# Fitting a minibinder to the Lon proteolytic domain

A protein surface crowded with charges poses an awkward problem: every polar group that a binder covers gives up water and needs something in return. This site on the proteolytic domain of Lon protease from *Endomicrobium trichonymphae* mixed acidic and basic side chains with a few nonpolar residues and some accessible backbone. A 63-residue minibinder met it with two helices and the loop between them.

Target sequence: ENDVGVATGLAWTEVGGETLTIEVNKMGGKNSLVLTGKLGDVMKESAQAALTYVRSSSQKLKIDENMFSNTDFHVHVPEGAVPKDGPSAGIALATALASVCMNKPIKKKIAMTGEVTLRGRVLSIGGLKEKVLAAYREGITMILFPESNKKDLVDIPEDVIKKLQMIPVSHMDEVISLTIER

Starting binder sequence: MSEEEIEEIEENYRNRLEFIIERIIRYLQGDDDDFDEEQILSLIKNFLEQVEIYERRRREAEQ

Backbone model:
Amino acid sequence: ENDVGVATGLAWTEVGGETLTIEVNKMGGKNSLVLTGKLGDVMKESAQAALTYVRSSSQKLKIDENMFSNTDFHVHVPEGAVPKDGPSAGIALATALASVCMNKPIKKKIAMTGEVTLRGRVLSIGGLKEKVLAAYREGITMILFPESNKKDLVDIPEDVIKKLQMIPVSHMDEVISLTIER
Amino acid sequence: MSEEEIEEIEENYRNRLEFIIERIIRYLQGDDDDFDEEQILSLIKNFLEQVEIYERRRREAEQ
Repeated sequence: ENDVGVATGLAWTEVGGETLTIEVNKMGGKNSLVLTGKLGDVMKESAQAALTYVRSSSQKLKIDENMFSNTDFHVHVPEGAVPKDGPSAGIALATALASVCMNKPIKKKIAMTGEVTLRGRVLSIGGLKEKVLAAYREGITMILFPESNKKDLVDIPEDVIKKLQMIPVSHMDEVISLTIER
Repeated sequence: MSEEEIEEIEENYRNRLEFIIERIIRYLQGDDDDFDEEQILSLIKNFLEQVEIYERRRREAEQ
């Protein structure tokens, strides 16, 4: 029941955390990237950075580099009434894009948060506690989060953290190895 | 936890170990510009911590 191109990100607002479903599909085309779901400019730039990481990592990920010139990508974040923005879905976007490009499913019950750079580095985020609580309420069992946020684990209730596999990550190569089926 | 969930978790640990081993090999060969010695040591430390946490939780659940 694992899906290709479907990753779970985490968002944080003043009223709390929530999970974000990120769906990516590919089709014939000329390397365009279309984003829908009422996404703000920062999230759109994060998606472009994520695609750059995937393209530049094609050898490591065993992706045919010629595929990109014949393929369009569509990133969709399904309905929420609230507009979505911010950089912390970057690693989820990259994971969903990598999954589609590799044609390999993403494991279920995993959520992730982190900003992604062009070279695949995972940068710290805000609101880890609220993101973890939201993931827990949605039945997530494993959370990937930036290694630089390890200090924030102390803020999470013990009875919640005991029920989760909290995995610090610093690079997208780690994220892909943990989330995408071989 | 169901038996299926346990198998998935242990497969994830095996995959993480394989990832770490590959990073060590590439580092020693001079082929990896994204993971230096400090980052590889951090990968190992984090992996061992997670294995220890998992084993403790498994023992407690089996009582």

All structures and outcomes described here were computed, not measured by experiment. Each trial was made from, and compared with, the best design so far, called the parent sequence.

## 1. F35Y

The F35Y variant was predicted to leave the binder far less able to bind the target. Phe35, in the binder's loop, had rested against the target's His171, Asp173 and Glu174. Tyrosine adds only a hydroxyl, which may have been hard to accommodate there, but the variant could not be placed reliably. The substitution was dropped.

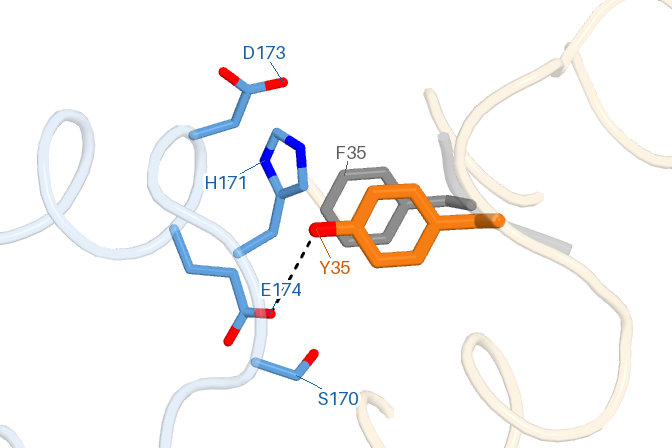
F35Y is shown with the old side chain in gray, the new one in orange, and target residues Ser170, His171, Asp173 and Glu174 in blue. The close-ups each come from a single predicted structure, whose polar contacts are dashed; the text goes by what most predictions agree on, which may be fewer bonds.

## 2. N12K+E49D

For N12K+E49D, predicted binding was much lower. Binder Asn12, in helix 1, had hydrogen-bonded to target Lys107, while binder Glu49, in helix 2, had formed a salt bridge with target Lys150. Lysine could have introduced repulsion, and the shorter aspartate could have lost reach. With no dependable model and two changes at once, the cause stayed open. Neither was kept.

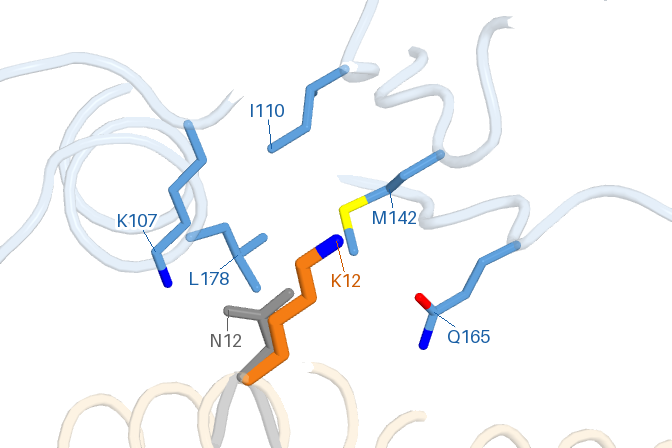
N12K is overlaid on the parent's pose near target Lys107, Met142, Gln165 and Leu178.

## 3. R16M+F35Y

The R16M+F35Y variant's predicted affinity decreased. In binder helix 1, Arg16 had touched target Leu178, and methionine reached both Leu178 and Ile167. Binder Tyr35 stayed against target His171 and Glu174, hydrogen-bonding to the latter, but lost Asp173. Binder Asn12 switched its hydrogen bond from target Lys107 to Gln165, and the backbone of binder Asp34 gained one to target Arg121.

The loss was smaller than with F35Y alone, suggesting that methionine partly offset the tyrosine. The parent sequence nevertheless stood.

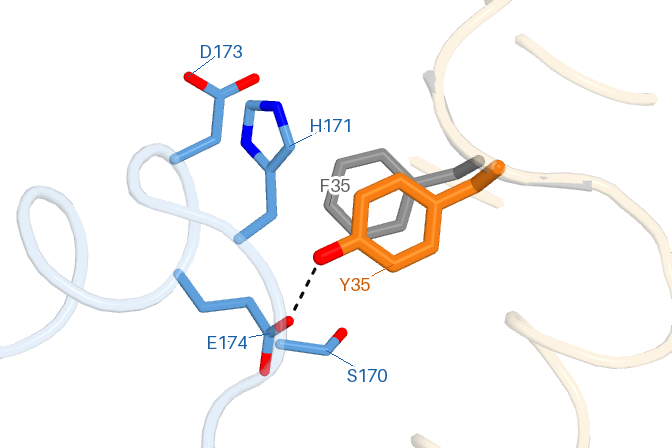
F35Y is shown in the double variant beside target Ser170, His171, Asp173 and Glu174.

## 4. Q50N

Once Q50N was made, the modelled interaction was undermined. Gln50, in binder helix 2, had hydrogen-bonded to the backbone of target Met166 and leaned on Ile167. Asparagine carries the same amide on a chain one carbon shorter, so it may have fallen short of that backbone, although its placement was uncertain. Glutamine stayed.

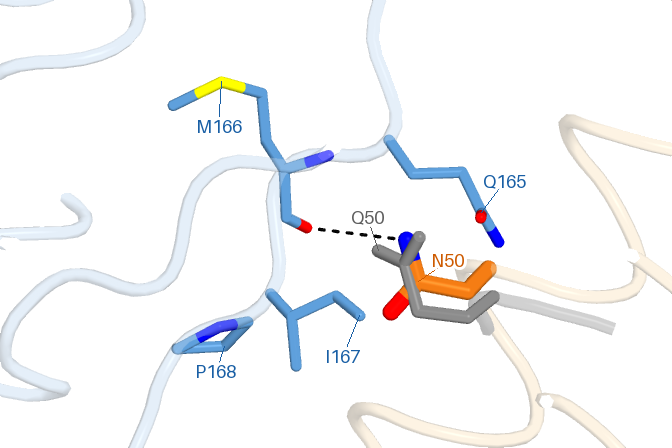
Q50N is shown alongside target Gln165, Met166, Ile167 and Pro168.

## 5. L43E

The L43E variant was expected to be far less able to bind. Leu43, in binder helix 2, had lain against target Glu174. A leucine can cover the carbon portion of a glutamate, whereas a second glutamate brings like charges together. Repulsion was therefore a plausible cause, though no trustworthy complex emerged to show it. Leucine was retained.

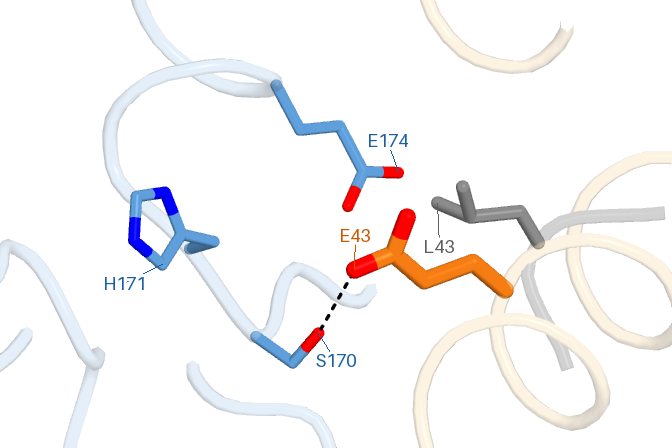
L43E is shown with target Ser170, His171 and Glu174.

## 6. Y13S

For Y13S, computed binding was roughly steady. Tyr13, in binder helix 1, had only grazed target Gln165, and serine made no lasting contact. Binder Ile9 settled against Gln165, while the backbone of binder Asp34 hydrogen-bonded to target Arg121. The aromatic ring apparently contributed little, but removing it offered no clear gain, and the parent sequence stood.

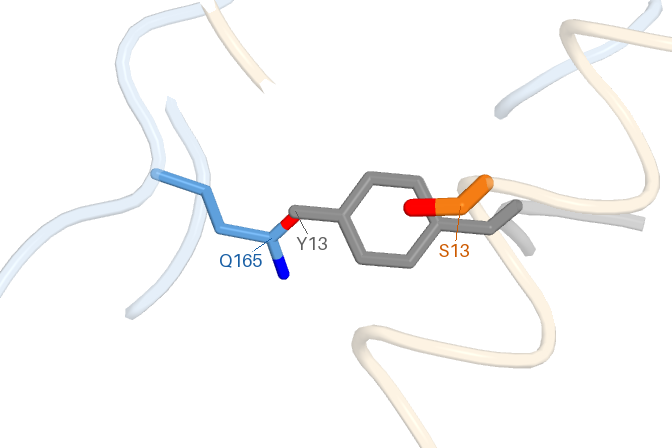
Y13S is shown near target Gln165.

## 7. R16Q

The R16Q variant's predicted affinity fell sharply. Binder Arg16 had contacted target Leu178, probably through the hydrocarbon stretch of its side chain. Glutamine shortens that stretch and might have put a polar amide against nonpolar surface. This remained an inference, because the binding arrangement was unresolved. The substitution was discarded.

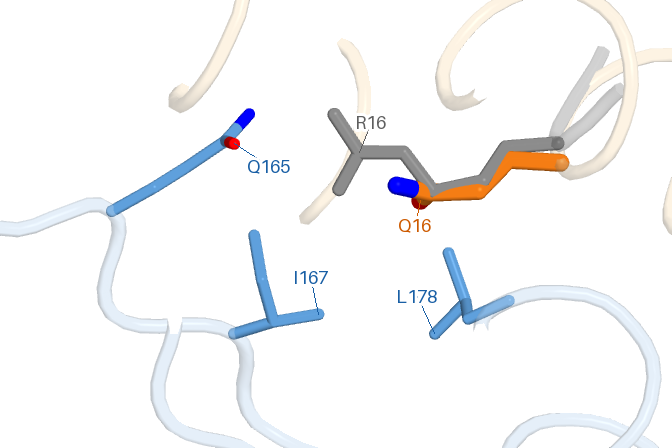
R16Q is overlaid on the parent's pose beside target Gln165, Ile167 and Leu178.

## 8. E8D+N46H

Once E8D+N46H was introduced, the predicted interaction was severely weakened. Glu8, in binder helix 1, had no stable partner, whereas Asn46, in helix 2, had hydrogen-bonded to target Lys150 and sat against Pro168. That made the bulkier histidine the likelier cause, but the two effects were not separated and the variant had no convincing placement. Both were dropped.

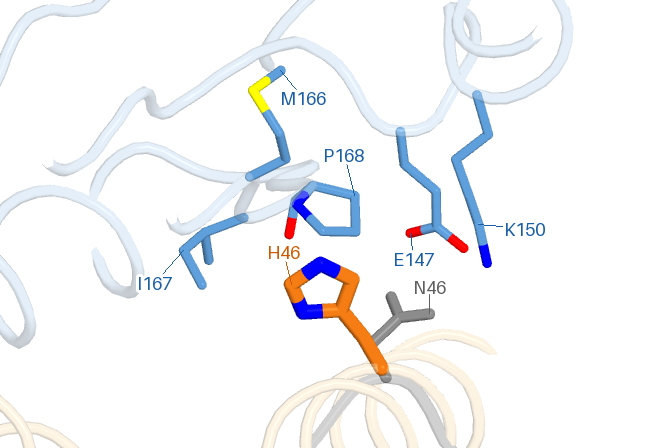
N46H is superimposed on the parent's pose among target Glu147, Lys150 and Pro168.

## 9. D34L

The D34L variant was predicted to leave the binder much less able to engage the target. Asp34, in the binder's loop, had formed salt bridges with target Lys60 and Arg119 and touched His171. It also lay near the like-charged target Asp173. Losing the attractions probably outweighed relieving that repulsion, though the new contacts could not be established. Aspartate stayed.

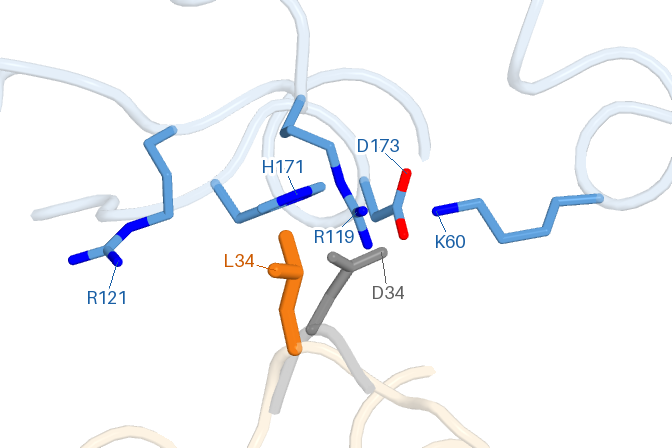
D34L is overlaid on the parent's pose with target Lys60, Arg119, Arg121, His171 and Asp173.

## 10. N12D+R16K

For N12D+R16K, expected binding was far lower. Binder Asn12 had bonded to target Lys107, and binder Arg16 had leaned on target Leu178. On paper, aspartate could pair with Lys107 and lysine preserves arginine's charge, yet no reliable complex resulted. The old contacts did not readily explain the loss, and the pair was rejected.

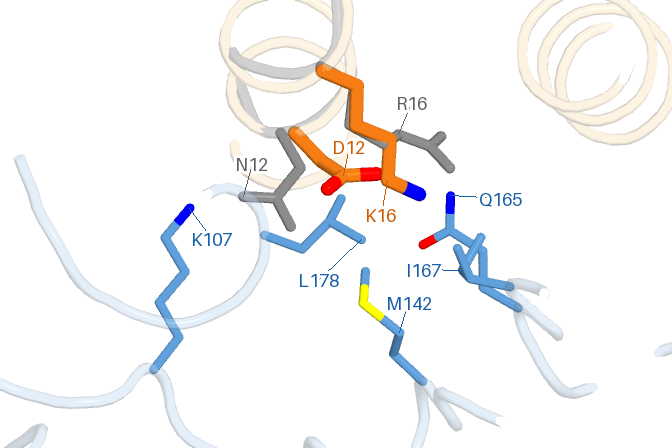
N12D+R16K is superimposed on the parent's pose near target Lys107, Met142, Gln165, Ile167 and Leu178.

## 11. E8I+Q39D

The E8I+Q39D variant's computed affinity decreased greatly. Binder Glu8 had made no persistent contact, and Gln39, in binder helix 2, had merely brushed target Arg121. The variant's position on the target was uncertain, and such sparse contacts left the result unexplained. Neither substitution was kept.

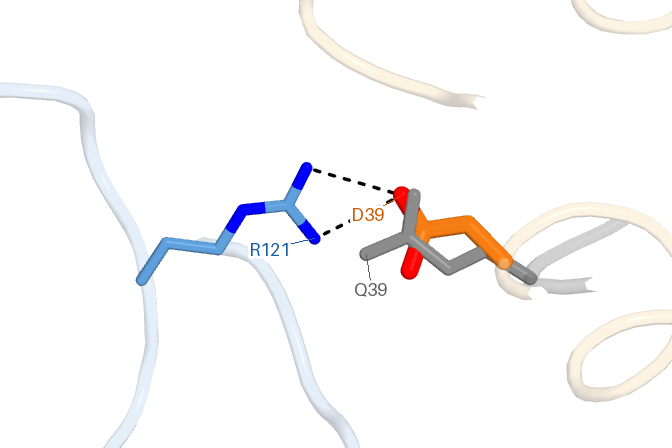
Q39D is shown near target Arg121.

## 12. E8Q

Once E8Q was made, the modelled interaction was preserved about as in the parent sequence. Binder Gln8 lightly touched target Lys107, where glutamate had lacked a steady partner, and binder Lys45 came near the like-charged target Lys150. The negative charge at position 8 seemed dispensable, but the substitution was not carried forward.

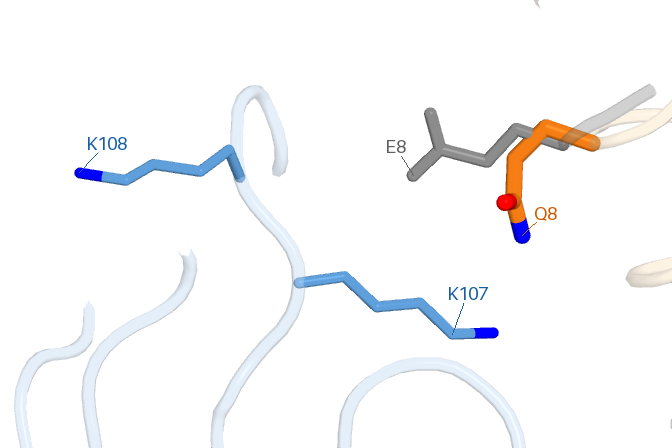
E8Q is shown with target Lys107 and Lys108.

## 13. Y13L+S42R

The Y13L+S42R variant was predicted to leave the binder better able to bind. In binder helix 2, the hydrogen bond from Ser42 to target Glu147 became a salt bridge from Arg42. Binder Leu13 gave up tyrosine's faint contact with target Gln165. New hydrogen bonds also joined binder Gln39 to target Ser170, and the backbone of binder Asp34 to target Arg121.

Charge pairing was an appealing explanation, but S42R was never tested alone. Both substitutions entered the parent sequence.

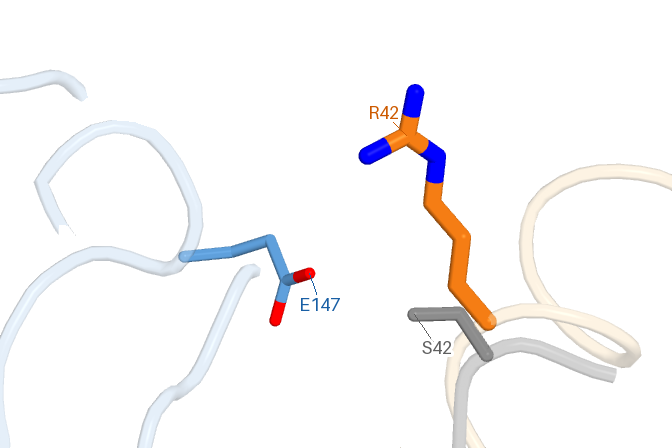
S42R is shown beside target Glu147.

## 14. I9V+N15L

For I9V+N15L, predicted binding was higher. In binder helix 1, Val9 kept the contact that isoleucine had made with target Gln165. Binder Asn15 had hydrogen-bonded to target Arg182, whereas leucine skimmed target Lys107, Ser177 and Leu178. Binder Gln50 lost its contact with target Ile167.

These contacts did not clearly account for the gain. Leucine favors helices more than asparagine does, which may have helped, but neither change was isolated. Both were carried forward.

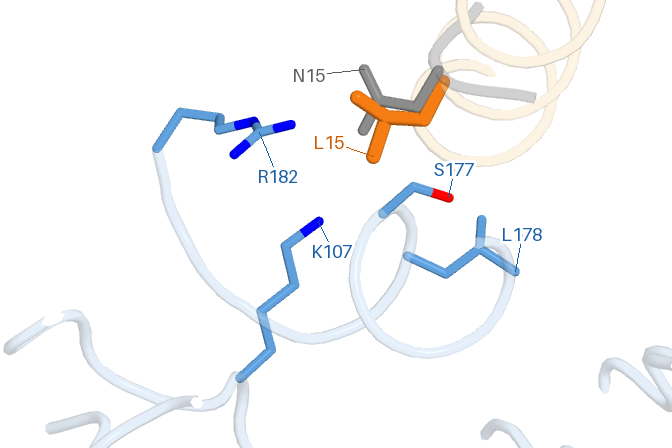
N15L is shown among target Lys107, Ser177, Leu178 and Arg182.

## 15. R16M

The R16M variant's predicted affinity increased. In the parent sequence, binder Arg16 had lain against target Ile167 and Leu178 and hydrogen-bonded to the backbone of Pro168. Methionine kept only the Ile167 contact, but binder Leu15 now settled onto target Leu178, and binder Asn12 onto target Met142 and Gln165.

A flexible, uncharged side chain probably suited this nonpolar patch and let its neighbors fit more closely, consistent with the hint from trial 3. R16M joined the parent sequence.

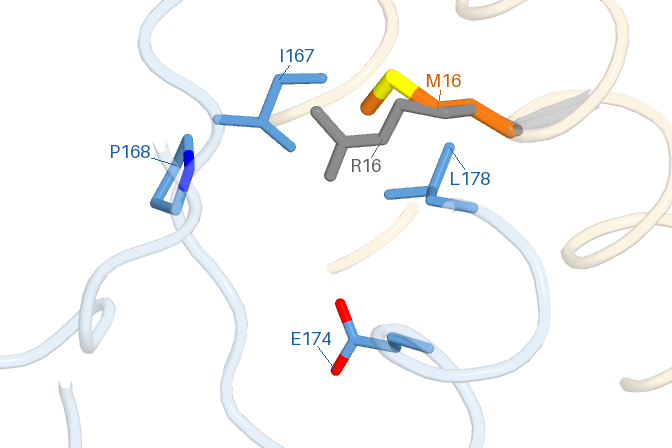
R16M is shown with target Ile167, Pro168, Glu174 and Leu178.

## 16. L43H+R57Y

Once L43H+R57Y was introduced, the computed interaction was badly undermined. Binder His43 kept leucine's contact with target Glu174 and added a hydrogen bond. Arg57, late in binder helix 2, had bonded to the backbone of target Ile161 and Leu164 and rested on Lys162; tyrosine retained only the Leu164 bond. Binder Arg23 gained a salt bridge to target Asp173, but binder Phe19 and Phe35 lost contact with target Ser177 and Glu174, respectively.

The new polar contacts apparently failed to repay the lost packing and backbone bonding. Neither substitution could be blamed alone, and both were dropped.

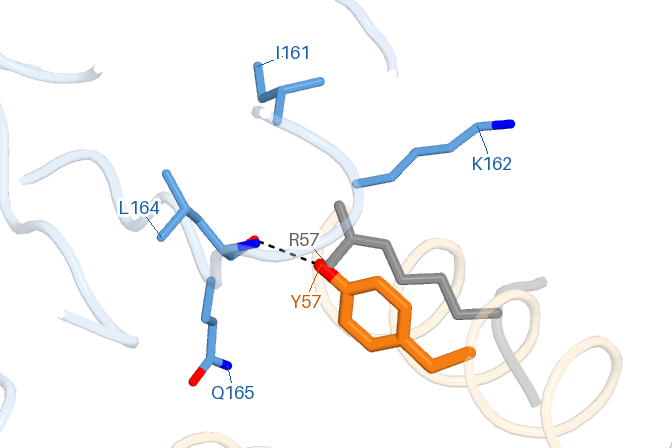
R57Y is shown beside target Ile161, Lys162, Leu164 and Gln165.

## 17. F35D+N46Q

The F35D+N46Q variant was expected to be less able to bind. Binder Asp35 kept none of phenylalanine's contacts with target His171, Asp173 and Glu174, perhaps because that acidic patch repelled it. Its neighbor Asp34 also parted from target Lys60, His171 and Asp173. Binder Gln46 still engaged target Glu147 and Pro168 but lost asparagine's bond to Lys150, while binder Arg42 gained a hydrogen bond to target Ser170. Either substitution could have contributed, and neither was kept.

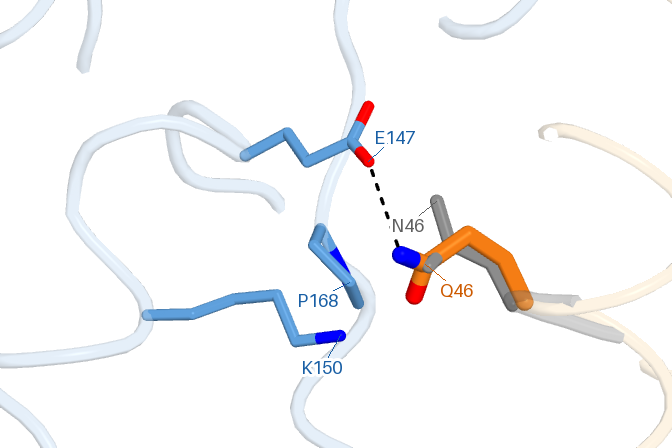
N46Q is shown with target Glu147, Lys150 and Pro168.

## The final design and what the target favored

The best design came from trial 15. It carried I9V+Y13L+N15L+R16M+S42R and was predicted to bind far better than the start, with a confidently modelled interface.

Final binder sequence: MSEEEIEEVEENLRLMLEFIIERIIRYLQGDDDDFDEEQILRLIKNFLEQVEIYERRRREAEQ

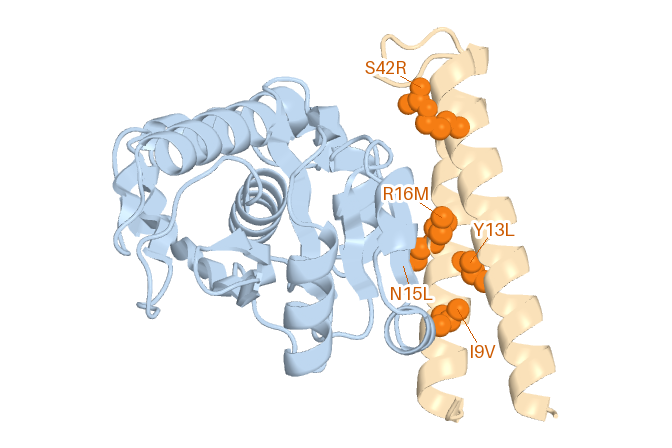
The final complex is shown with the target in pale blue, the binder in pale orange and the side chains that differ from the start as orange spheres.

Along binder helix 1, the predictions favored nonpolar side chains facing target Ile167 and Leu178. Met16 was the only gain isolated by a single substitution, and Leu15 lay beside it. Binder Val9 and Asn12 covered target Gln165, while binder Phe19, never varied, covered target Asp173, Glu174 and Ser177. In the binder's loop, the preferred pair was an acidic Asp34 facing target Lys60 and a nonpolar, aromatic Phe35 against target His171.

Along binder helix 2, the predictions favored complementary charge and suitable reach: Arg42 near target Glu147, Leu43 against target Glu174, Asn46 and Glu49 at target Lys150, and the long hydrogen-bond donors Gln50 and Arg57 at the target's backbone. Arg42's salt bridge was less certain, since it appeared only as a packing contact in the final model.

Binder positions 8 and 13 tolerated some change. The predictions argued against glutamine at 16, leucine at 34, tyrosine at 35, an acid at 43 and a shorter amide at 50, and against accepting new polar contacts at the expense of established packing.